# Replacements in a minibinder against a bacterial epimerase/dehydratase domain protein

The target is a bacterial NAD-dependent epimerase/dehydratase domain-containing protein.

Target sequence: MHLTIVGCGFVGLALARQLQAERSQLTLTLTTTREERYAELQPLADQVKICDAADPISLKQALSDAEIAVFCLGPKGDRQVDEDGYRNTFIDSFQCLTSLLPQLPQLRQIIYTSSCSVYGDAQGEWVSESTPTNPGNGHGAVLVDSESLLQAIHQPSRLVCILRLGALHGPGREFKDRFQNLAGQTRPGRGQQFTNWVHVDDVAGAIKAAMTEMWSGVINVVNDQPIRIADLIDRTLSSEGLEPIRWGDDPKTASSGRRVRNTRLHALGYVLKHPKATF

Starting binder sequence: MKFNFEDIQLSKDIFVFFDLRPGVKKVIIMFGEKQLVAVKYKKDDELIDALYKAIKEGKKEIKKSKDPEIKEYKDLEVDVEEVIKKLKELLQ

Predicted structure:
């Protein structure tokens, strides 16, 4: 089996590491946009390709032998881009992929890590994969458009699987790393919006399950426990022995968030390794 | 665009899932993250019978459950004909 992971950021690396025990069963290609990452990635794969997924020549080279393509895309270099850069990362890449499909006859599954941000604010209510998307900003709207491009190319011989991820945590992105700088600060609002998290090892595990069991459609990948951000931050700071934040007045436009159901993930038989946040 | 896995929400916390993949073929009743019932079938024309069986067994599992949150659904009423209608729309 030939697998290409397009994008080796936080999720892509976690997946590549989990696949090491299965290397005798597959040929693994990893991509990166940055030549300096070649030495880091080379031990993890059979091939490493320099690939801009929005460039048809480089994307074709990365996918030419792929039976399964996993798209773990992210902004180049860092996480701060304007909407045009976000569109280049996602929309241009999937338009490029669509144009290449006649030249990729072996490709039988596309797996895309999207985001639960596509649901937007739901006034703290539960949402499921059947809930209409309602992105609250331009980045979320780009993700909705990217999902639509991929859903349009789904067919029985080439499955599309869209994984809507919660906020990521795990080694290199622990809650303490994310929140420790907030200690003792005064912040607006009351932090009552729900947030939905998933450990990166469970994202990698869900992608592996999707490949093995040939999943298709839209699947939320979140842990079992939506949590109000104030509760998460307070528990994180307390576990580190740090001063709690001081919440100011609740802004009239404050988000309540949403609680994302993972019932479909469980129904498909995936067992979470990290079903809730721990401190 | 048709996927091999569909679901229909029966109540706030109860879902019926249809795994239509060749070699799998089952109807699953879920409460949140917990599976209450899984009913396998073999032929496509057995899907509706599997649905009726899954709902019947799911109601039994709810009534005998010791979990207070599940027991709140002990009087769950399911319009199975409406579920079948929605399923047909999803598959077409």
């Amino acid at each position: 089996m030939h697998l290409t992971i397009v994008g080796c950021g936080f999720v892509g690396l976690a997946l590549a590491r989990q696949l090491q025990a299965e290397r005798s069963q597959l040929t693994l290609t990893l991509t990166t946009t940055r030549e300096e990452r070649y030495a880091e990635l080379q031990p993890l794969a059979d091939q490493v390709k320099i690939c801009d997924a929005a460039d048809p020549i480089s994307l074709k080279q990365a996918l030419s032998d792929a039976e399964i393509a996993v798209f773990c895309l992210g902004p180049k270099g860092d996480r701060q881009v304007d909407e045009d850069g976000y569109r280049n990362t996602f929309i241009d890449s999937f338009q490029c992929l669509t144009s290449l499909l006649p030249q990729l006859p072996q490709l039988r599954q596309i797996i895309y890590t999207s985001s639960c941000s596509v649901y937007g604010d739901a006034q703290g209510e539960w949402v499921s994969e059947s809930t209409p998307t309602n992105p609250g900003n331009g980045h979320g709207a780009v993700l909705v458009d990217s999902e639509s491009l991929l859903q349009a190319i789904h067919q029985p011989s080439r499955l599309v699987c869209i994984l809507r991820l919660g906020a990521l945590h795990g080694p290199g992105r622990e809650f303490k790393d994310r929140f420790q700088n907030l200690a003792g600060q005064t912040r607006p609002g009351r932090g009552q919006q729900f947030t939905n998290w998933v450990h990166v090892d469970d994202v990698a595990g869900a992608i592996k399950a999707a490949m093995t069991e040939m999943w298709s459609g839209v699947i939320n990948v979140v842990n079992d426990q939506p949590i109000r951000i104030a509760d998460l931050i307070d528990r994180t700071l307390s576990s580190e022995g740090l001063e709690p934040i001081r919440w100011g007045d609740d802004p009239k436009t404050a988000s309540s968030g949403r609680r994302v159901r993972n019932t479909r993930l469980h129904a498909l038989g995936y067992v979470l390794k990290h079903p809730k946040a721990t401190f | 665009m048709k996927f091999n896995f569909e679901d229909i929400q029966l109540s706030k916390d109860i879902f019926v899932f249809f795994d239509l993949r060749p070699g799998v073929k089952k109807v699953i009743i879920m409460f949140g993250e917990k599976q209450l019932v899984a009913v396998k079938y073999k032929k496509d024309d057995e899907l509706i019978d599997a649905l009726y069986k899954a709902i019947k067994e799911g109601k039994k599992e709810i009534k005998k459950s010791k979990d207070p949150e599940i027991k709140e659904y002990k009087d769950l009423e399911v319009d199975v004909e409406e579920v079948i209608k929605k399923l047909k729309e999803l598959l077409q």

All structures and binding effects described here are computed predictions, not measurements.

Trial 1. F15->L replaces a phenylalanine on the binder's second strand that rests against the target's S128, R261 and T263. After this replacement, the binder is predicted to show a loss in affinity relative to the starting design. Leucine keeps only the contact with T263, probably because it cannot cover as much surface as a flat ring. F15 stays.

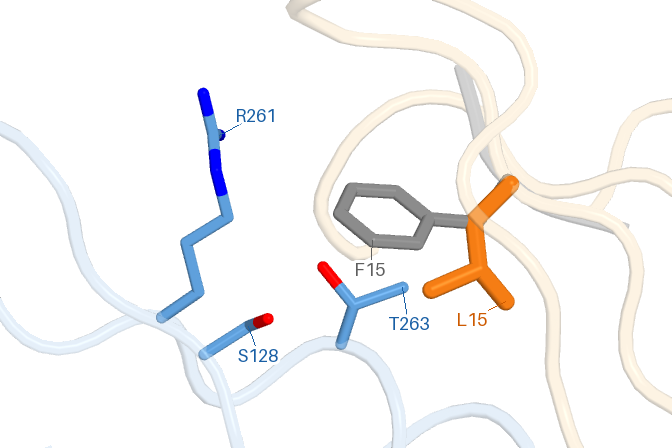
F15->L beside target S128, R261 and T263, with the old side chain in gray, the new one in orange and the target's residues in blue. The close-ups each come from a single predicted structure, whose polar contacts are dashed; the text goes by what most predictions agree on, which may be fewer bonds.

Trial 2. M30->I changes a methionine on the third strand that lies against target T263, H266 and A267. With it in place, the modelled binder plausibly binds worse than the starting design. Isoleucine touches the same residues, and binder Q35 gains hydrogen bonds to the target backbone. However, binder G32 loses its backbone hydrogen bond to T263, and F15 leaves target S128. A stiffer, branched side chain may disturb the fit of its neighbours, and M30 stays.

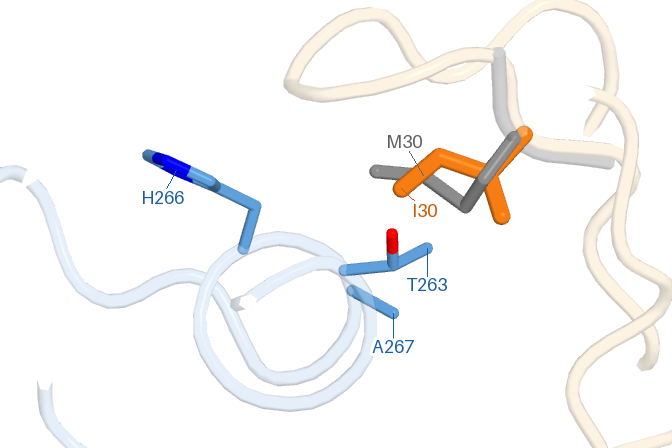
M30->I with target T263, H266 and A267.

Trial 3. E33->Q + Q35->K alters a loop glutamate that sits against target H266 and the negatively charged D224, and a fourth-strand glutamine with no lasting target contact. In silico, the pair should raise affinity for the target. Q33 keeps the glutamate's packing and adds a hydrogen bond to target N262, while K35 only grazes A267 and binder F15 slips off S128. Relief of the repulsion with D224 is a likely reason, though neither replacement is tested alone. Both enter the current lead.

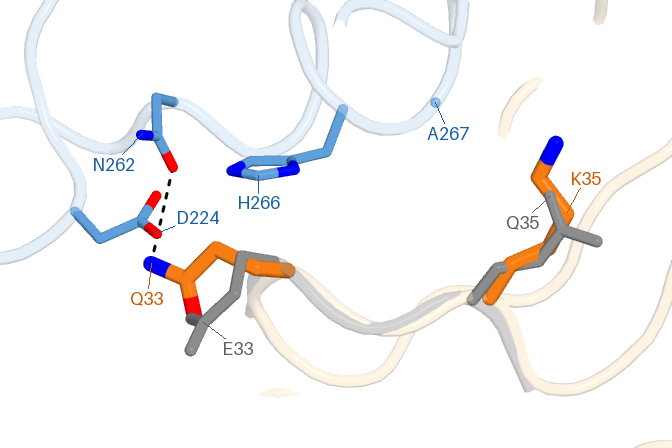
E33->Q + Q35->K with target D224, N262, H266 and A267.

Trial 4. F3->L + Q9->H replaces a phenylalanine in the N-terminal loop, which lies on target H154, S216 and G217, and a first-strand glutamine that just brushes R261. Against the current lead, the pair is predicted to leave a much poorer binder. L3 makes no sustained contact, and binder N4 loses a backbone hydrogen bond to S216, although F5 now reaches target W215. Since H9 is as peripheral as Q9, the missing ring is the likelier cause. Neither replacement is kept.

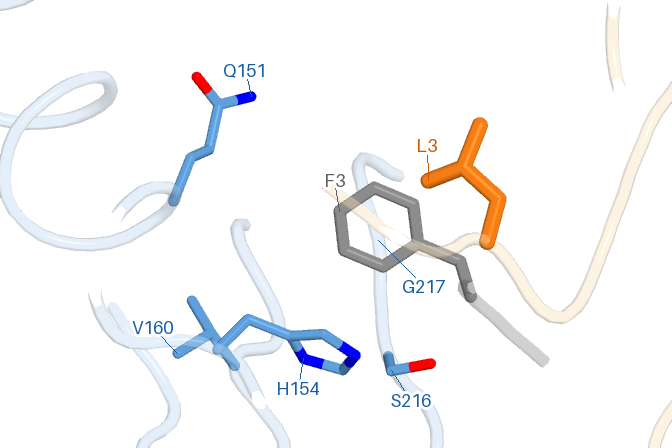
F3->L with target Q151, H154, V160, S216 and G217.

Trial 5. F3->Y + Q33->N changes the same ring on target H154, S216 and G217, along with the glutamine that contacts D224, H266 and N262. Introduced into the binder, the pair gives an improved predicted affinity. Tyrosine preserves the ring's packing. The shorter N33 stays against H266 and hydrogen-bonds to D224 instead of N262. A neutral amide can donate a hydrogen bond to an acid, which may explain the gain, but the two effects cannot be separated. Both replacements join the current lead.

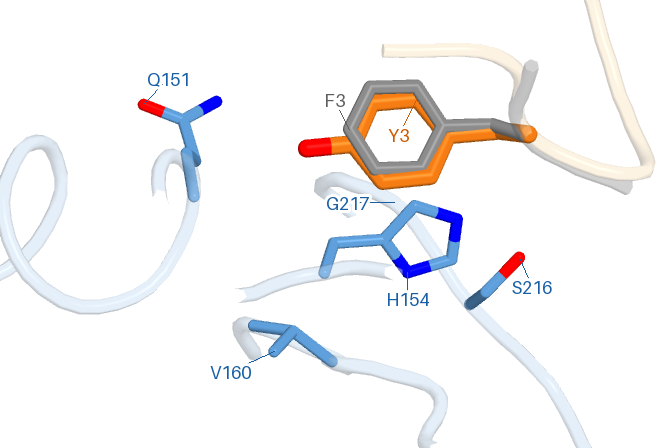
F3->Y with target Q151, H154, V160, S216 and G217.

Trial 6. D13->N + M30->I replaces a loop aspartate that forms a salt bridge with target R261, and the methionine on T263, H266 and A267. After these replacements, the binder is expected to show a loss in affinity relative to the current lead. It settles in a different pose, where N13 only skims target W126 and R259, and I30 retains just T263. Losing the charge pair may contribute, but M30->I was already unfavourable alone, so the cost of D13->N is uncertain. Both are dropped.

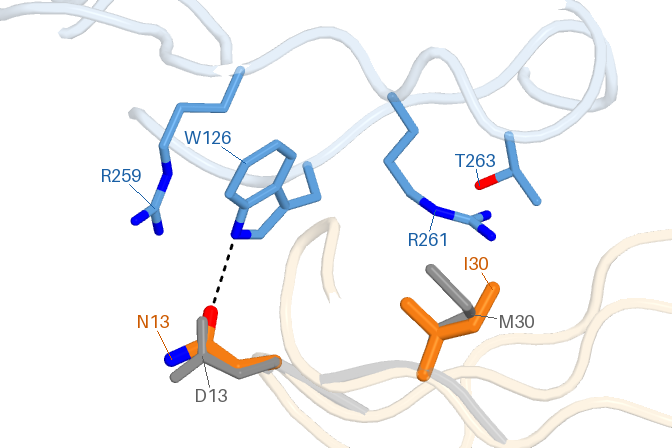
D13->N + M30->I with target W126, R259, R261 and T263, the old binder laid onto the new pose.

Trial 7. F15->Y + R21->Q changes the ring on target S128, R261 and T263, and a loop arginine that forms a salt bridge with E213 and a hydrogen bond to its backbone. With both in place, the modelled binder plausibly binds worse than the current lead. Y15 keeps R261 and T263 but not S128, and Q21 hardly reaches E213 or M214. The lost salt bridge is a reasonable suspect, though the added hydroxyl may also matter. The current lead is unchanged.

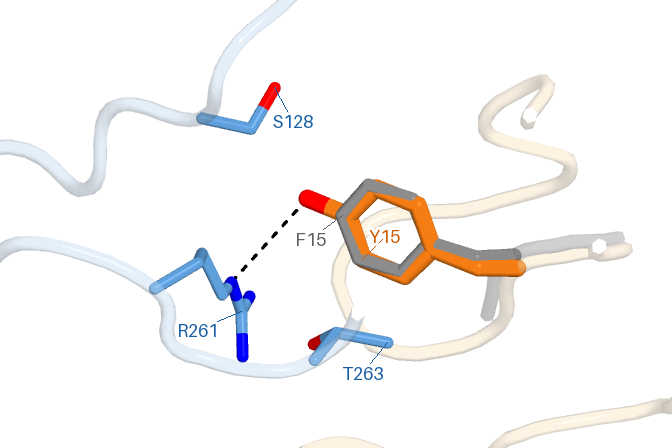
F15->Y with target S128, R261 and T263.

Trial 8. F5->N replaces a first-strand phenylalanine that, in the current lead, leans on target W215 and L268. In silico, this should raise affinity for the target. Asparagine still touches L268 and adds a hydrogen bond to the backbone of S216. Nearby, binder N4 gains a hydrogen bond to that backbone too, and Y3 forms one with target Q151. The smaller, polar residue seems to let the whole N-terminal segment settle into a hydrogen-bond network. N5 is carried forward.

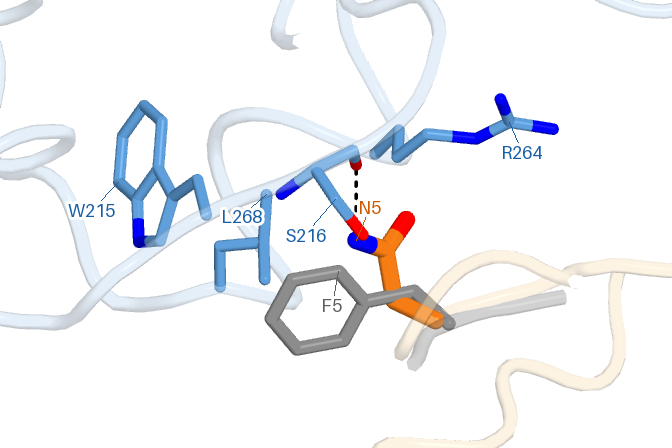
F5->N with target W215, S216, R264 and L268.

Trial 9. F17->M replaces a second-strand ring that sits on R264, A267 and L268 of a target helix. Against the current lead, it is predicted to leave a far poorer binder. The pose changes, and methionine contacts only T263. Although still hydrophobic, a flexible chain apparently cannot substitute for the broad, rigid ring that seats the binder on this helix. F17 stays.

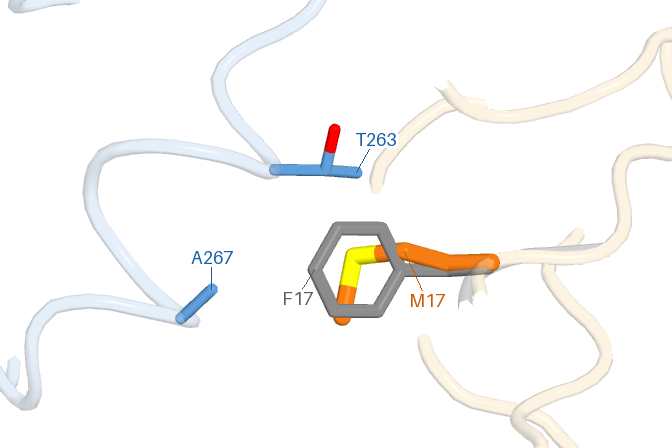
F17->M with target T263 and A267, the old binder laid onto the new pose.

Trial 10. D7->E + K35->E lengthens a first-strand aspartate, which forms a salt bridge with target R264 close to the like-charged E129, and reverses the charge of a lysine with no regular target contact. Introduced into the binder, the pair gives a severely compromised predicted affinity. The binder adopts another pose, with E7 pairing with target R261 and hydrogen-bonding to T263, while E35 stays off the target. The longer acid may favour a different partner, but the charge reversal could also be responsible. Neither is kept.

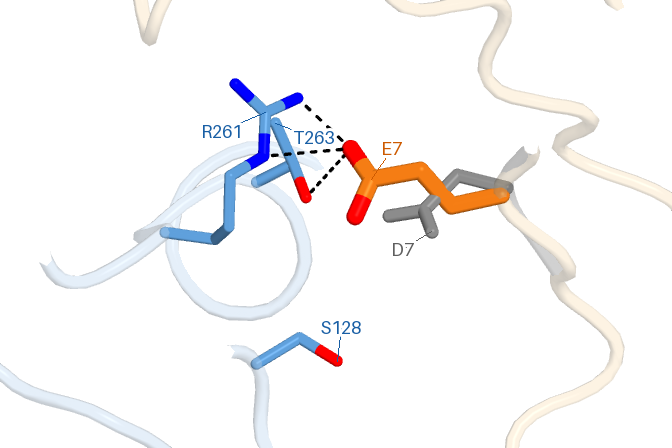
D7->E with target S128, R261 and T263, the old binder laid onto the new pose.

Trial 11. Y3->E + I28->F replaces the tyrosine that lies on target H154, S216 and G217 and hydrogen-bonds to Q151, and a third-strand isoleucine that grazes A267. After these replacements, the binder is predicted to show a large loss in affinity relative to the current lead. E3 makes only a hydrogen bond to the G217 backbone, and F28 remains marginal. Binder N4 loses a hydrogen bond to S216, N5 leaves L268 and F15 leaves S128. As in trial 4, removing the ring probably loosens the N-terminal segment, though F28 may contribute. Both are dropped.

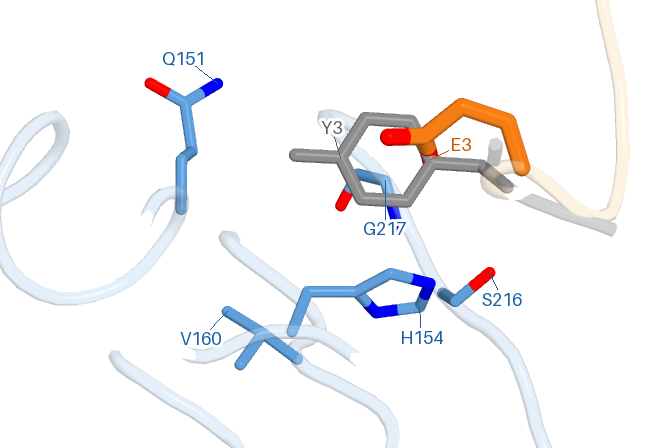
Y3->E with target Q151, H154, V160, S216 and G217.

Trial 12. D7->Q neutralizes the aspartate that pairs with target R264 near E129. With it in place, the modelled binder plausibly binds about as well as the current lead. Glutamine hydrogen-bonds to E129 and the R264 backbone, and lies against T263 and R264, while binder Y3 loses its bond to Q151. The new contacts and the relief of repulsion seem to offset the lost salt bridge. With no clear gain, D7 stays.

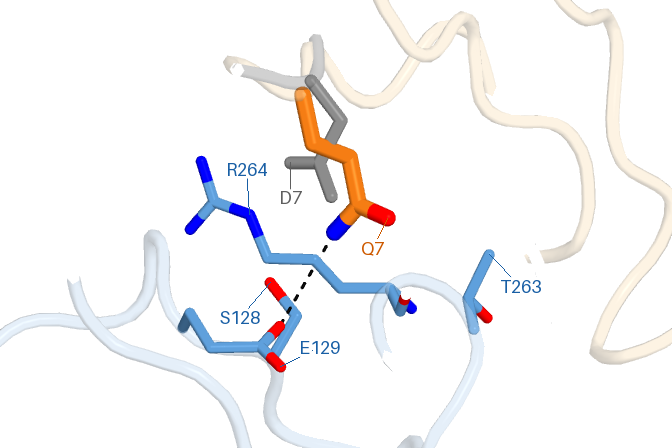
D7->Q with target S128, E129, T263 and R264.

Trial 13. Y3->E + G32->L changes the tyrosine at target Q151, H154, S216 and G217, and a loop glycine whose backbone hydrogen-bonds to T263. In silico, the pair should sharply lower affinity for the target. L32 preserves the backbone bond, but E3 scarcely touches G217. Binder N4 loses its hydrogen bonds to the M214 and S216 backbone, and F15 leaves S128. New bonds from N5 to R264 and from K35 to A267 evidently do not compensate. The pattern again points to the missing ring, without clearing L32. Neither is kept.

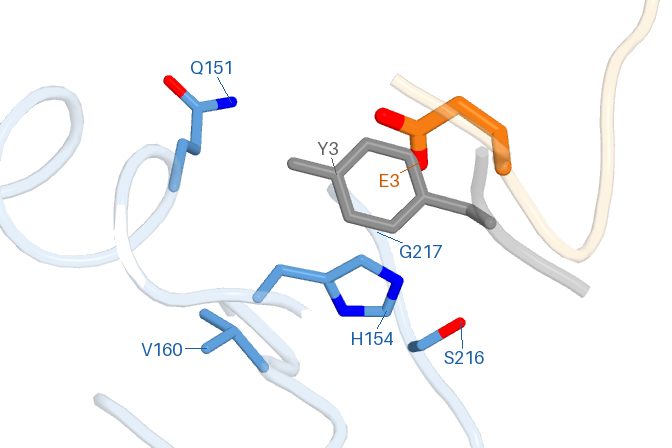
Y3->E with target Q151, H154, V160, S216 and G217.

Trial 14. N5->D + K12->Q replaces the asparagine that touches target L268 and hydrogen-bonds to the S216 backbone, and a loop lysine whose backbone bonds to R261. Against the current lead, the pair is predicted to leave a much poorer binder. Q12 keeps the backbone bond, but D5 only brushes S216, R264 and L268. Binder Y3 and N4 also lose hydrogen bonds to Q151, M214 and S216. Aspartate lacks the amide's hydrogen-bond donor, which probably undoes the network, though K12->Q is not tested alone. Both are dropped.

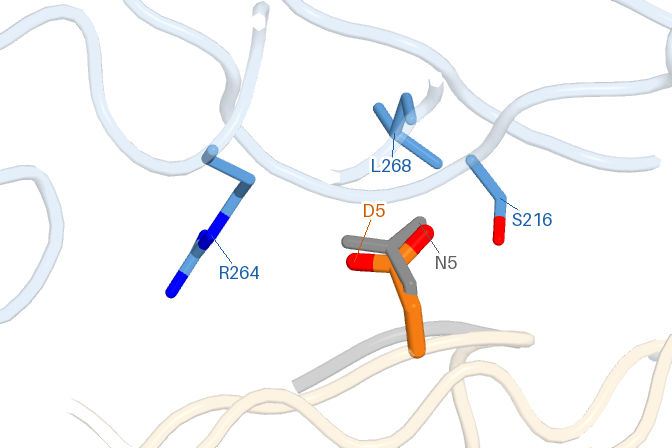
N5->D with target S216, R264 and L268.

The best design is the lead from trial 8, carrying F3->Y + F5->N + E33->N + Q35->K. It is predicted to bind far better than the starting design, and its interface is modelled with confidence.

Final binder sequence: MKYNNEDIQLSKDIFVFFDLRPGVKKVIIMFGNKKLVAVKYKKDDELIDALYKAIKEGKKEIKKSKDPEIKEYKDLEVDVEEVIKKLKELLQ

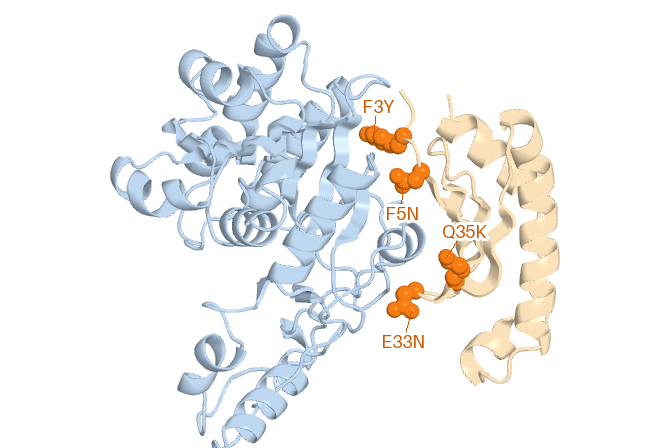
The final complex, with the target in pale blue, the binder in pale orange and the side chains that differ from the start as orange spheres.

For this target, the predictions favour an aromatic ring at binder position 3, over target H154, S216 and G217, and a neutral amide at position 5 that can bond to the S216 backbone. They favour F15, F17 and the unbranched M30 across the target surface from R261 to L268, and a neutral amide at position 33 beside target D224. Binder D13 and R21 are worth keeping opposite target R261 and E213, although neither was changed alone, while position 7 accepts aspartate or glutamine. The predictions argue against replacing the rings at 3, 15 or 17 with non-aromatic side chains, and against isoleucine at 30. On evidence from paired replacements only, they also discourage acids at 3, 5 and 33, and glutamate at 7 together with glutamate at 35.